The target is YALI0B11308p from Yarrowia.

Target sequence: MAQTLTSIKDFLATCSRDDVESVTVKYSANDTKFKIRCPRMLYTLTVDDRTKADKIVQSLPSSIKIIKIGK

Starting nanobody binder, numbered sequentially along its chain: QVQLQESGGGLVQAGGSLRLSCAASGRTPNLIDEGWFRQAPGKEREFVAAVEVILETKYNADSVKGRFTISRDNAKNTVSLQMNSLKPEDTAVYYCAAEVFSSGVSSFEYYWGQGTQVTVSS

Computed backbone of the complex, before any changes:
Amino acid sequence: MAQTLTSIKDFLATCSRDDVESVTVKYSANDTKFKIRCPRMLYTLTVDDRTKADKIVQSLPSSIKIIKIGK
Amino acid sequence: QVQLQESGGGLVQAGGSLRLSCAASGRTPNLIDEGWFRQAPGKEREFVAAVEVILETKYNADSVKGRFTISRDNAKNTVSLQMNSLKPEDTAVYYCAAEVFSSGVSSFEYYWGQGTQVTVSS
């Protein structure tokens, strides 16, 4: 199952769930995708500005396994 | 620690305009949302407008759409509310509010200013 997120509050709230396995940050030429992996769900936030993406990375909960790809 | 200071309130005639500003100071590492609520005497505090700080999405209550415009200066951590076509029913104390996410404890915190009076005379 997959779900698209469109707000930072929803993204950070989802990152704070107890069942989060990892967050993947995939840097691409035109966007950066943040994927929250849960056992049965994948949540995706897409950001088109690298500066905004960097701010989101700084806001991630410190306890989460973070995987960075393409940087 | 986040402190919010409103300014720009006052007395204005109906149909007039006013611009509120709110400066955030202190520890503001992860401001998520910043905006405005208002409370008239004897009424519940109600949402007016907000901006999501990182994505810059703006939200307005239906009662003020087309009349109020929220904007944010990210460099100064300042949010402003331009209020046009003011009506007597806009009379209230206007509060700046901020939501902060603390990544170390994975929690949201809410902060309020002390309020600024806006009075719209007929």

All structures and binding outcomes described here are computational estimates, and none has been measured.

The first variant carries I32G in CDR1 and is predicted to diminish binding relative to the starting design, which remains the parent. The binder's Ile32 rests against Ile8, Lys9 and Leu12 on a target helix, and with glycine the model cannot place the binder reliably. Losing the side chain probably uncovers this largely nonpolar patch and may also loosen the loop.

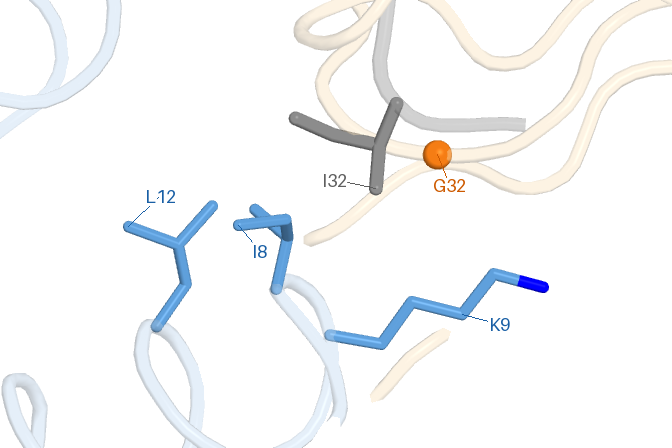
I32G beside target Ile8, Lys9 and Leu12, with the old side chain in gray, the new one in orange and target residues in blue. These views use one predicted model apiece and draw its polar contacts as dashes; the description keeps to bonds found in a majority of the models.

With G104T, S106F and F108W together in CDR3, predicted affinity falls. In the parent, Phe108 lies against target Lys9, Leu12 and Ala13, while Gly104 grazes target Ser62 and Ser106 grazes target Ser16 and Pro61. The variant has no well-defined binding mode. Every substitution adds bulk, so crowding is plausible, but it cannot be traced to one position.

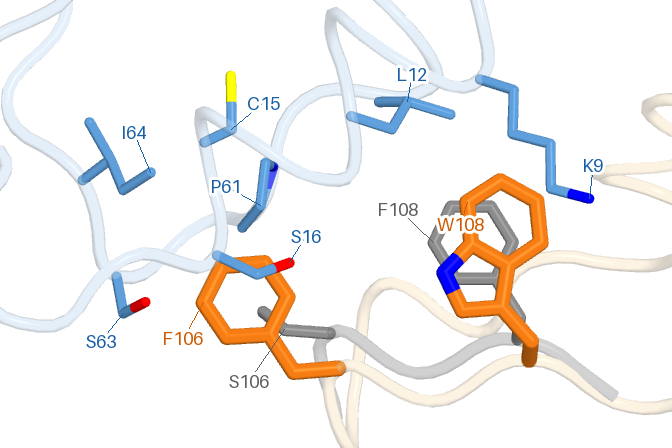
F108W and S106F, with target residues including Lys9, Leu12, Ser16 and Pro61.

Combining N30S, I54W and S103N is predicted to impair binding. The parent's Ile54, in CDR2, sits among target Ile8, Lys52 and Ile56. Its Ser103 shares a backbone hydrogen bond with target Ser62, and its Asn30 only brushes target Gln58 and Ser59. No dependable complex emerges for the variant. Tryptophan may be too large for the space isoleucine fills, though the other substitutions could contribute.

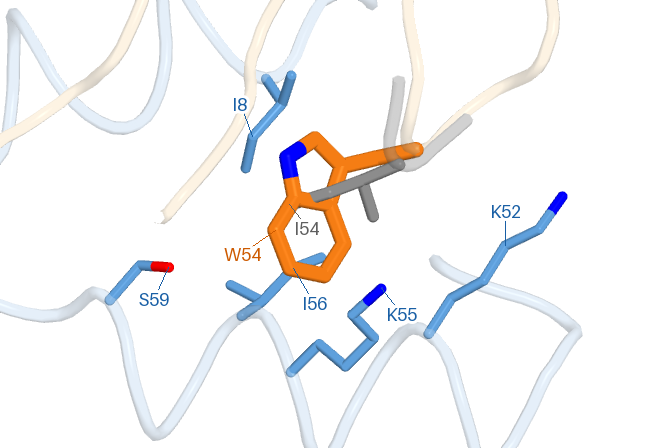
I54W among target Ile8, Lys52, Lys55, Ile56 and Ser59.

The substitutions L55F, E99D and Y110A lower predicted affinity. In the parent, Leu55 touches target Ile8, while Glu99 forms a salt bridge and Tyr110 a hydrogen bond with target Lys9. Aspartate shortens the acid's reach and alanine removes the phenolic ring, which could weaken the hold on that lysine. The variant's placement is too uncertain to confirm this or to assess the phenylalanine.

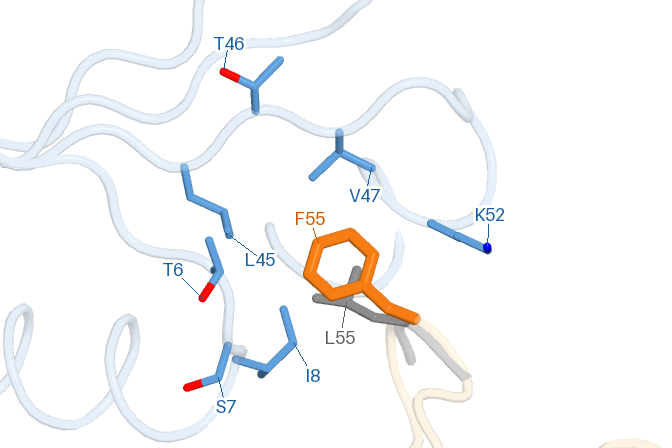
L55F laid onto the parent's pose, near target Ile8, Leu45, Val47 and Lys52.

On its own, I32E is predicted to diminish binding. The binder's contacts from Ile32 to target Ile8, Lys9 and Leu12 give way to an unresolved interface. Although glutamate could in principle pair with the lysine, burying its charge beside nonpolar residues would be costly. Together with the glycine result, this suggests that the position needs a hydrophobic side chain.

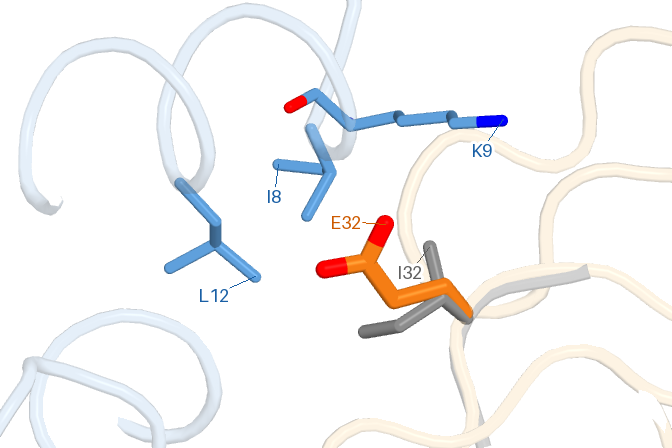
I32E superimposed on the parent's pose, beside target Ile8, Lys9 and Leu12.

S103R, in CDR3, is predicted to boost binding, and this variant becomes the parent. The binder's Arg103 keeps the backbone hydrogen bond that serine made with target Ser62, adds hydrogen bonds to the backbone of target Gln58 and Leu60, and lies along target Ser59, Leu60 and Ser62. Elsewhere, the backbone of binder Leu55 gains a hydrogen bond to target Lys52. Arginine sits where a target helix runs out into a loop. Such helix ends tend to expose carbonyl oxygens, which probably suit its long reach and positively charged donor group.

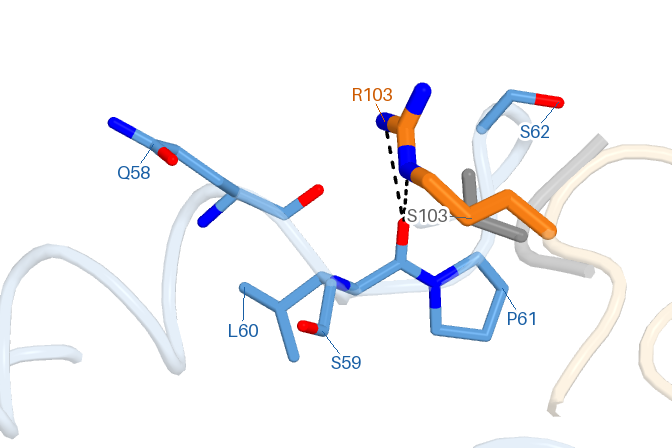
S103R alongside the target stretch from Gln58 to Ser62.

Predicted affinity falls sharply with R103H. The parent's arginine bonds to the backbone of target Gln58 and Leu60, whereas the histidine variant finds no convincing orientation. Histidine is shorter and mostly uncharged, so it probably cannot reproduce those bonds. Arg103 is retained.

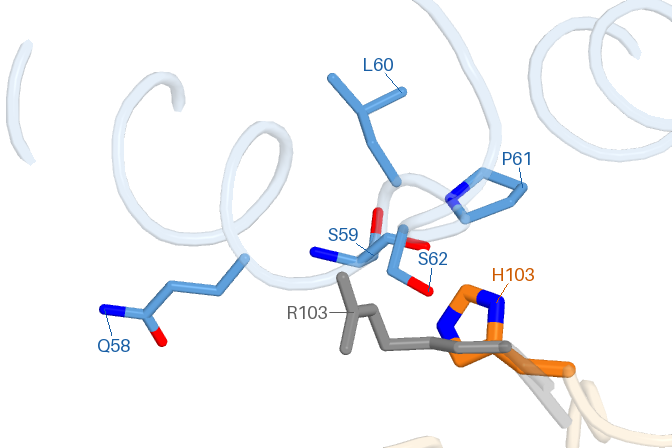
R103H with target Gln58, Ser59, Leu60, Pro61 and Ser62.

A variant with L55I, R103S and Y110I is predicted to impair binding severely. It alters the binder residues that meet target Ile8 and Lys52, the stretch from Gln58 to Ser62, and Lys9, respectively, and its complex cannot be modelled with confidence. Returning to serine undoes the earlier gain and likely explains part of the drop. The effects of the isoleucines cannot be separated from it.

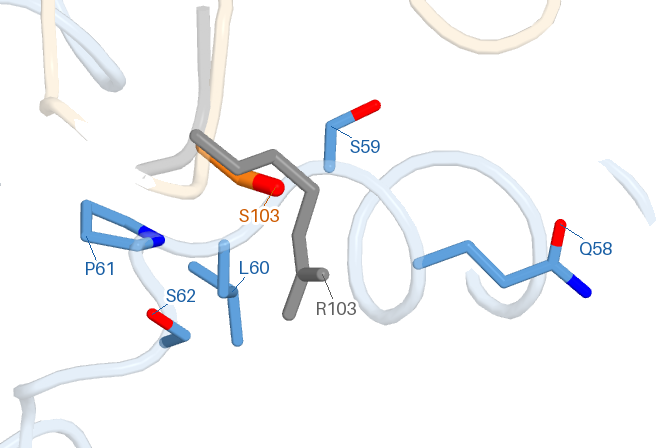
R103S next to target residues Gln58 through Ser62.

Together, L55R, E99F and G104R greatly diminish predicted binding. The parent has Leu55 against target Ile8, Glu99 paired with target Lys9, and Gly104 just reaching target Ser62, but the variant settles into no clear arrangement. Adding arginines while removing an acid makes the binder more positive near target Lys9 and Lys52, so repulsion is one possible cause and added bulk is another.

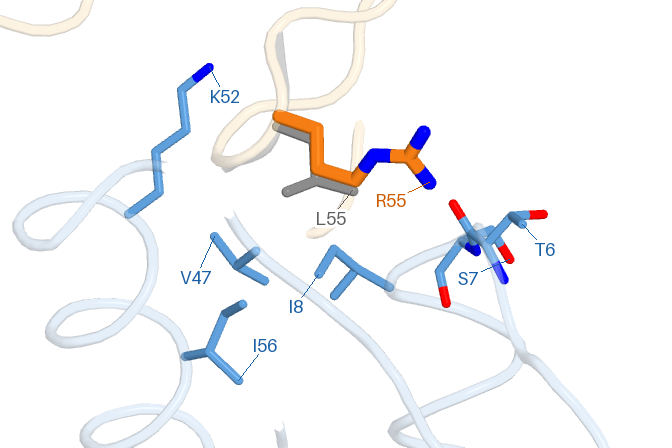
L55R overlaid on the parent's pose, near target Ile8, Val47, Lys52 and Ile56.

With E99I alone, predicted affinity rises, and the substitution is carried forward. The binder gives up its salt bridge to target Lys9, but Ile99 still lies against that residue, and binder Ile32 and Tyr110 gain close contact with it. Lysine has a long hydrocarbon stem beneath its charge. Enclosing that stem may be worth more here than an ion pair that competes with water.

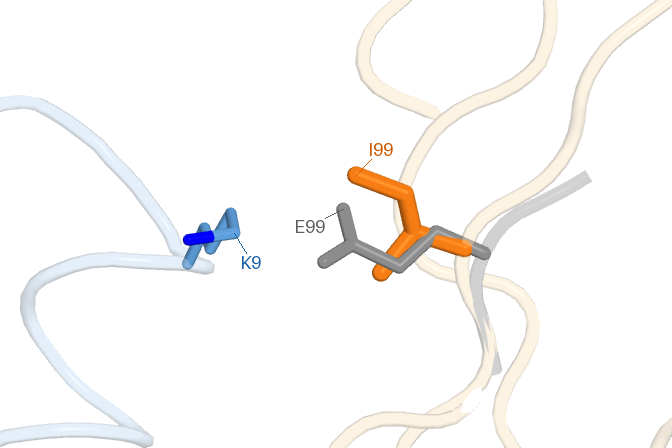
E99I beside target Lys9.

The pair G104V and S106A is predicted to improve binding and gives the new parent. Binder Val104 only skims target Ser62, as glycine did. Ala106 keeps the contacts that serine has in the outgoing parent, hydrogen bonding through its backbone to target Ser16 and resting on target Ser16 and Pro61. The backbone of binder Arg103 gains a further hydrogen bond to target Ser62. A better-seated loop could explain the gain, but the local contacts do not, and neither substitution can take the credit alone.

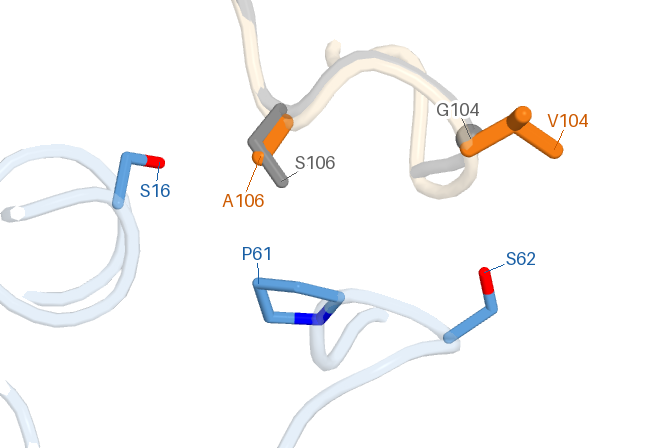
S106A and G104V with target Ser16, Pro61 and Ser62.

F101W leaves predicted affinity essentially unchanged, so the parent keeps Phe101. Tryptophan preserves the contacts with target Leu12 and Pro61, and it also reaches target Ser59 and hydrogen bonds to its backbone. Binder Glu56 gains a salt bridge with target Lys52, but binder Arg103 loses its contact with target Ser59 and its recently added bond to Ser62. The gains and losses appear to cancel.

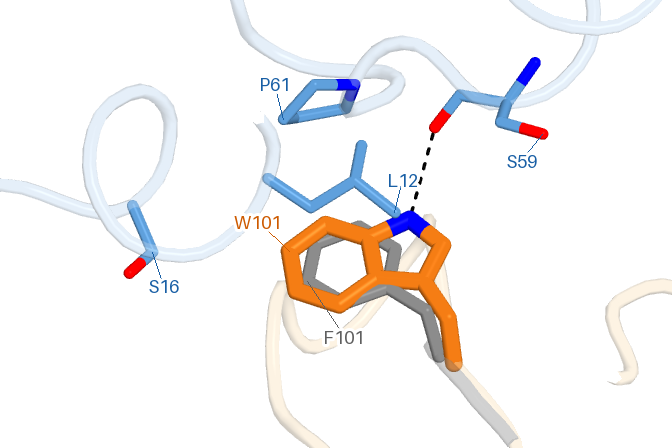
F101W among target Leu12, Ser16, Ser59 and Pro61.

Introducing E56R with A106Y causes a large fall in predicted affinity. The parent's Glu56 lies at the edge of contact with target Lys52, and its Ala106 fits against target Ser16 and Pro61. The variant yields no trustworthy docking geometry. Arginine may repel the lysine, tyrosine may be too large to let the loop lie close, or both.

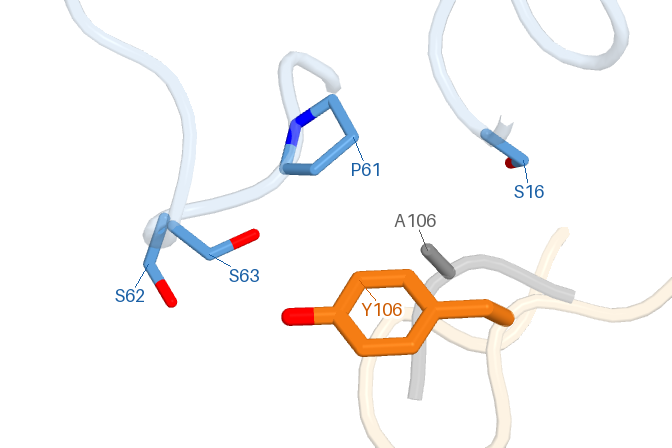
A106Y near target Ser16, Pro61, Ser62 and Ser63.

D33E, in CDR1, is predicted to have little effect on binding and is not kept. Binder Asp33 makes only glancing contact with target Lys9, and glutamate has no persistent partner, although binder Ile54 picks up contact with target Lys55. The length of this acid seems to matter little.

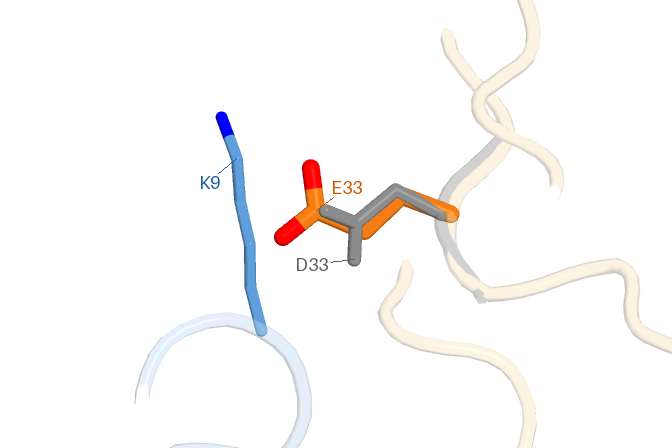
D33E near target Lys9.

The set L55F, A106F and Y110H is predicted to diminish binding markedly. Binder Phe55 touches target Leu45, Val47 and Ile56 as well as Ile8, but lacks leucine's backbone bond to target Lys52. Phe106 still meets target Ser16 and Pro61 without alanine's backbone bond, and His110 loses tyrosine's light contact with target Lys9. Binder Asp33 gains a salt bridge to that lysine, while Ile99 loses contact with it and Arg103 loses its backbone bonds to target Ser62. The larger rings may displace the loops, and the wider nonpolar contact evidently does not compensate.

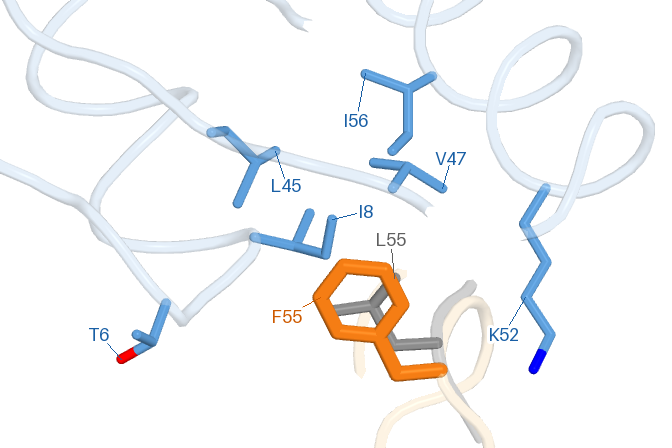
L55F with target Thr6, Ile8, Leu45, Val47, Lys52 and Ile56.

Predicted affinity drops steeply for N30S, A106N and Y110F. Binder Ser30 hydrogen bonds to target Ser59, which asparagine rested against, and binder Arg103 gains contact with target Pro61. However, Asn106 touches only target Pro61, giving up both the contact and the backbone bond with target Ser16, and Phe110 has no lasting contact with target Lys9. Losing Ser16 is a plausible cause, though the missing tyrosine hydroxyl or the change at position 30 may also matter.

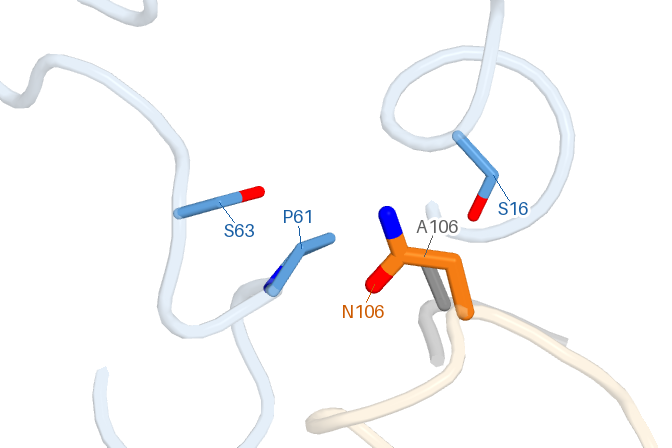
A106N beside target Ser16, Pro61 and Ser63.

Combining L31I, V100T and F101W is predicted to boost binding, and all three are kept. Binder positions 31 and 100 make no sustained contact with the target before or after. Trp101 holds on to target Leu12 and Pro61 and adds a hydrogen bond to the backbone of target Ser59. Meanwhile, binder Ile32 loses contact with target Ile8, and Arg103 loses its contact with target Ser59 and its extra bond to Ser62. Since F101W alone is neutral, the gain seems to need one or both of the other substitutions, perhaps through loop shape. The contacts alone do not account for it.

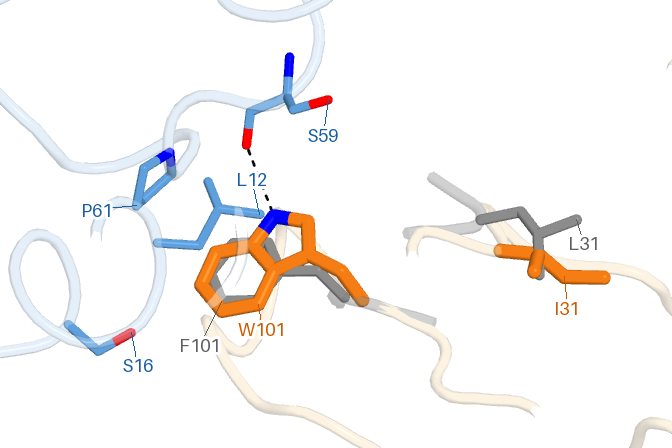
F101W and L31I, with target Leu12, Ser16, Ser59 and Pro61.

This last variant is the best overall, and its predicted binding is far better than that of the starting design. It carries L31I, E99I, V100T, F101W, S103R, G104V and S106A, and its interface is modelled with confidence.

Final sequence: QVQLQESGGGLVQAGGSLRLSCAASGRTPNIIDEGWFRQAPGKEREFVAAVEVILETKYNADSVKGRFTISRDNAKNTVSLQMNSLKPEDTAVYYCAAITWSRVVASFEYYWGQGTQVTVSS

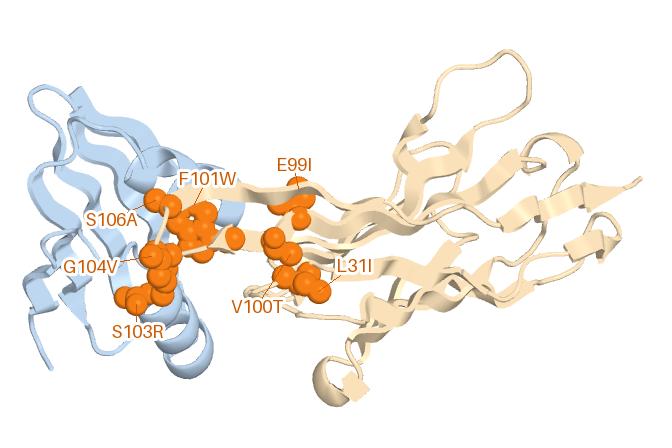
The whole final complex, with the target in pale blue, the binder in pale orange and side chains that differ from the start as orange spheres.

The predictions favor a binder that covers the target helix bearing Ile8, Lys9, Leu12 and Ala13 with mostly hydrophobic side chains. Binder Ile32 and Phe108 cover target Lys9 and Leu12, while binder Ile54 and Leu55 join Glu52 around target Ile8 and extend to target Ile56 and Val47. Target Lys9 is better served by isoleucine than by glutamate at binder position 99, with Tyr110 supplying a hydrogen bond.

Along the target stretch from Gln58 to Ser62, the predictions favor hydrogen bonds to the backbone. Arginine at binder position 103 has the clearest support, outperforming both serine and histidine. Position 101 suits an aromatic ring against target Leu12 and Pro61, with tryptophan coming out ahead only alongside Ile31 and Thr100. A small residue at binder position 106 preserves the backbone bond to target Ser16.

The clearest things to avoid are glycine or glutamate at binder position 32 and the loss of Arg103. Larger residues at 54, 106 and 108, arginines at 55 or 56, and replacements for Leu55 or Tyr110 also accompany weaker predicted binding, although that evidence comes only from combined substitutions. Extra contacts do not by themselves promise higher predicted affinity, especially when they come at the cost of backbone hydrogen bonds.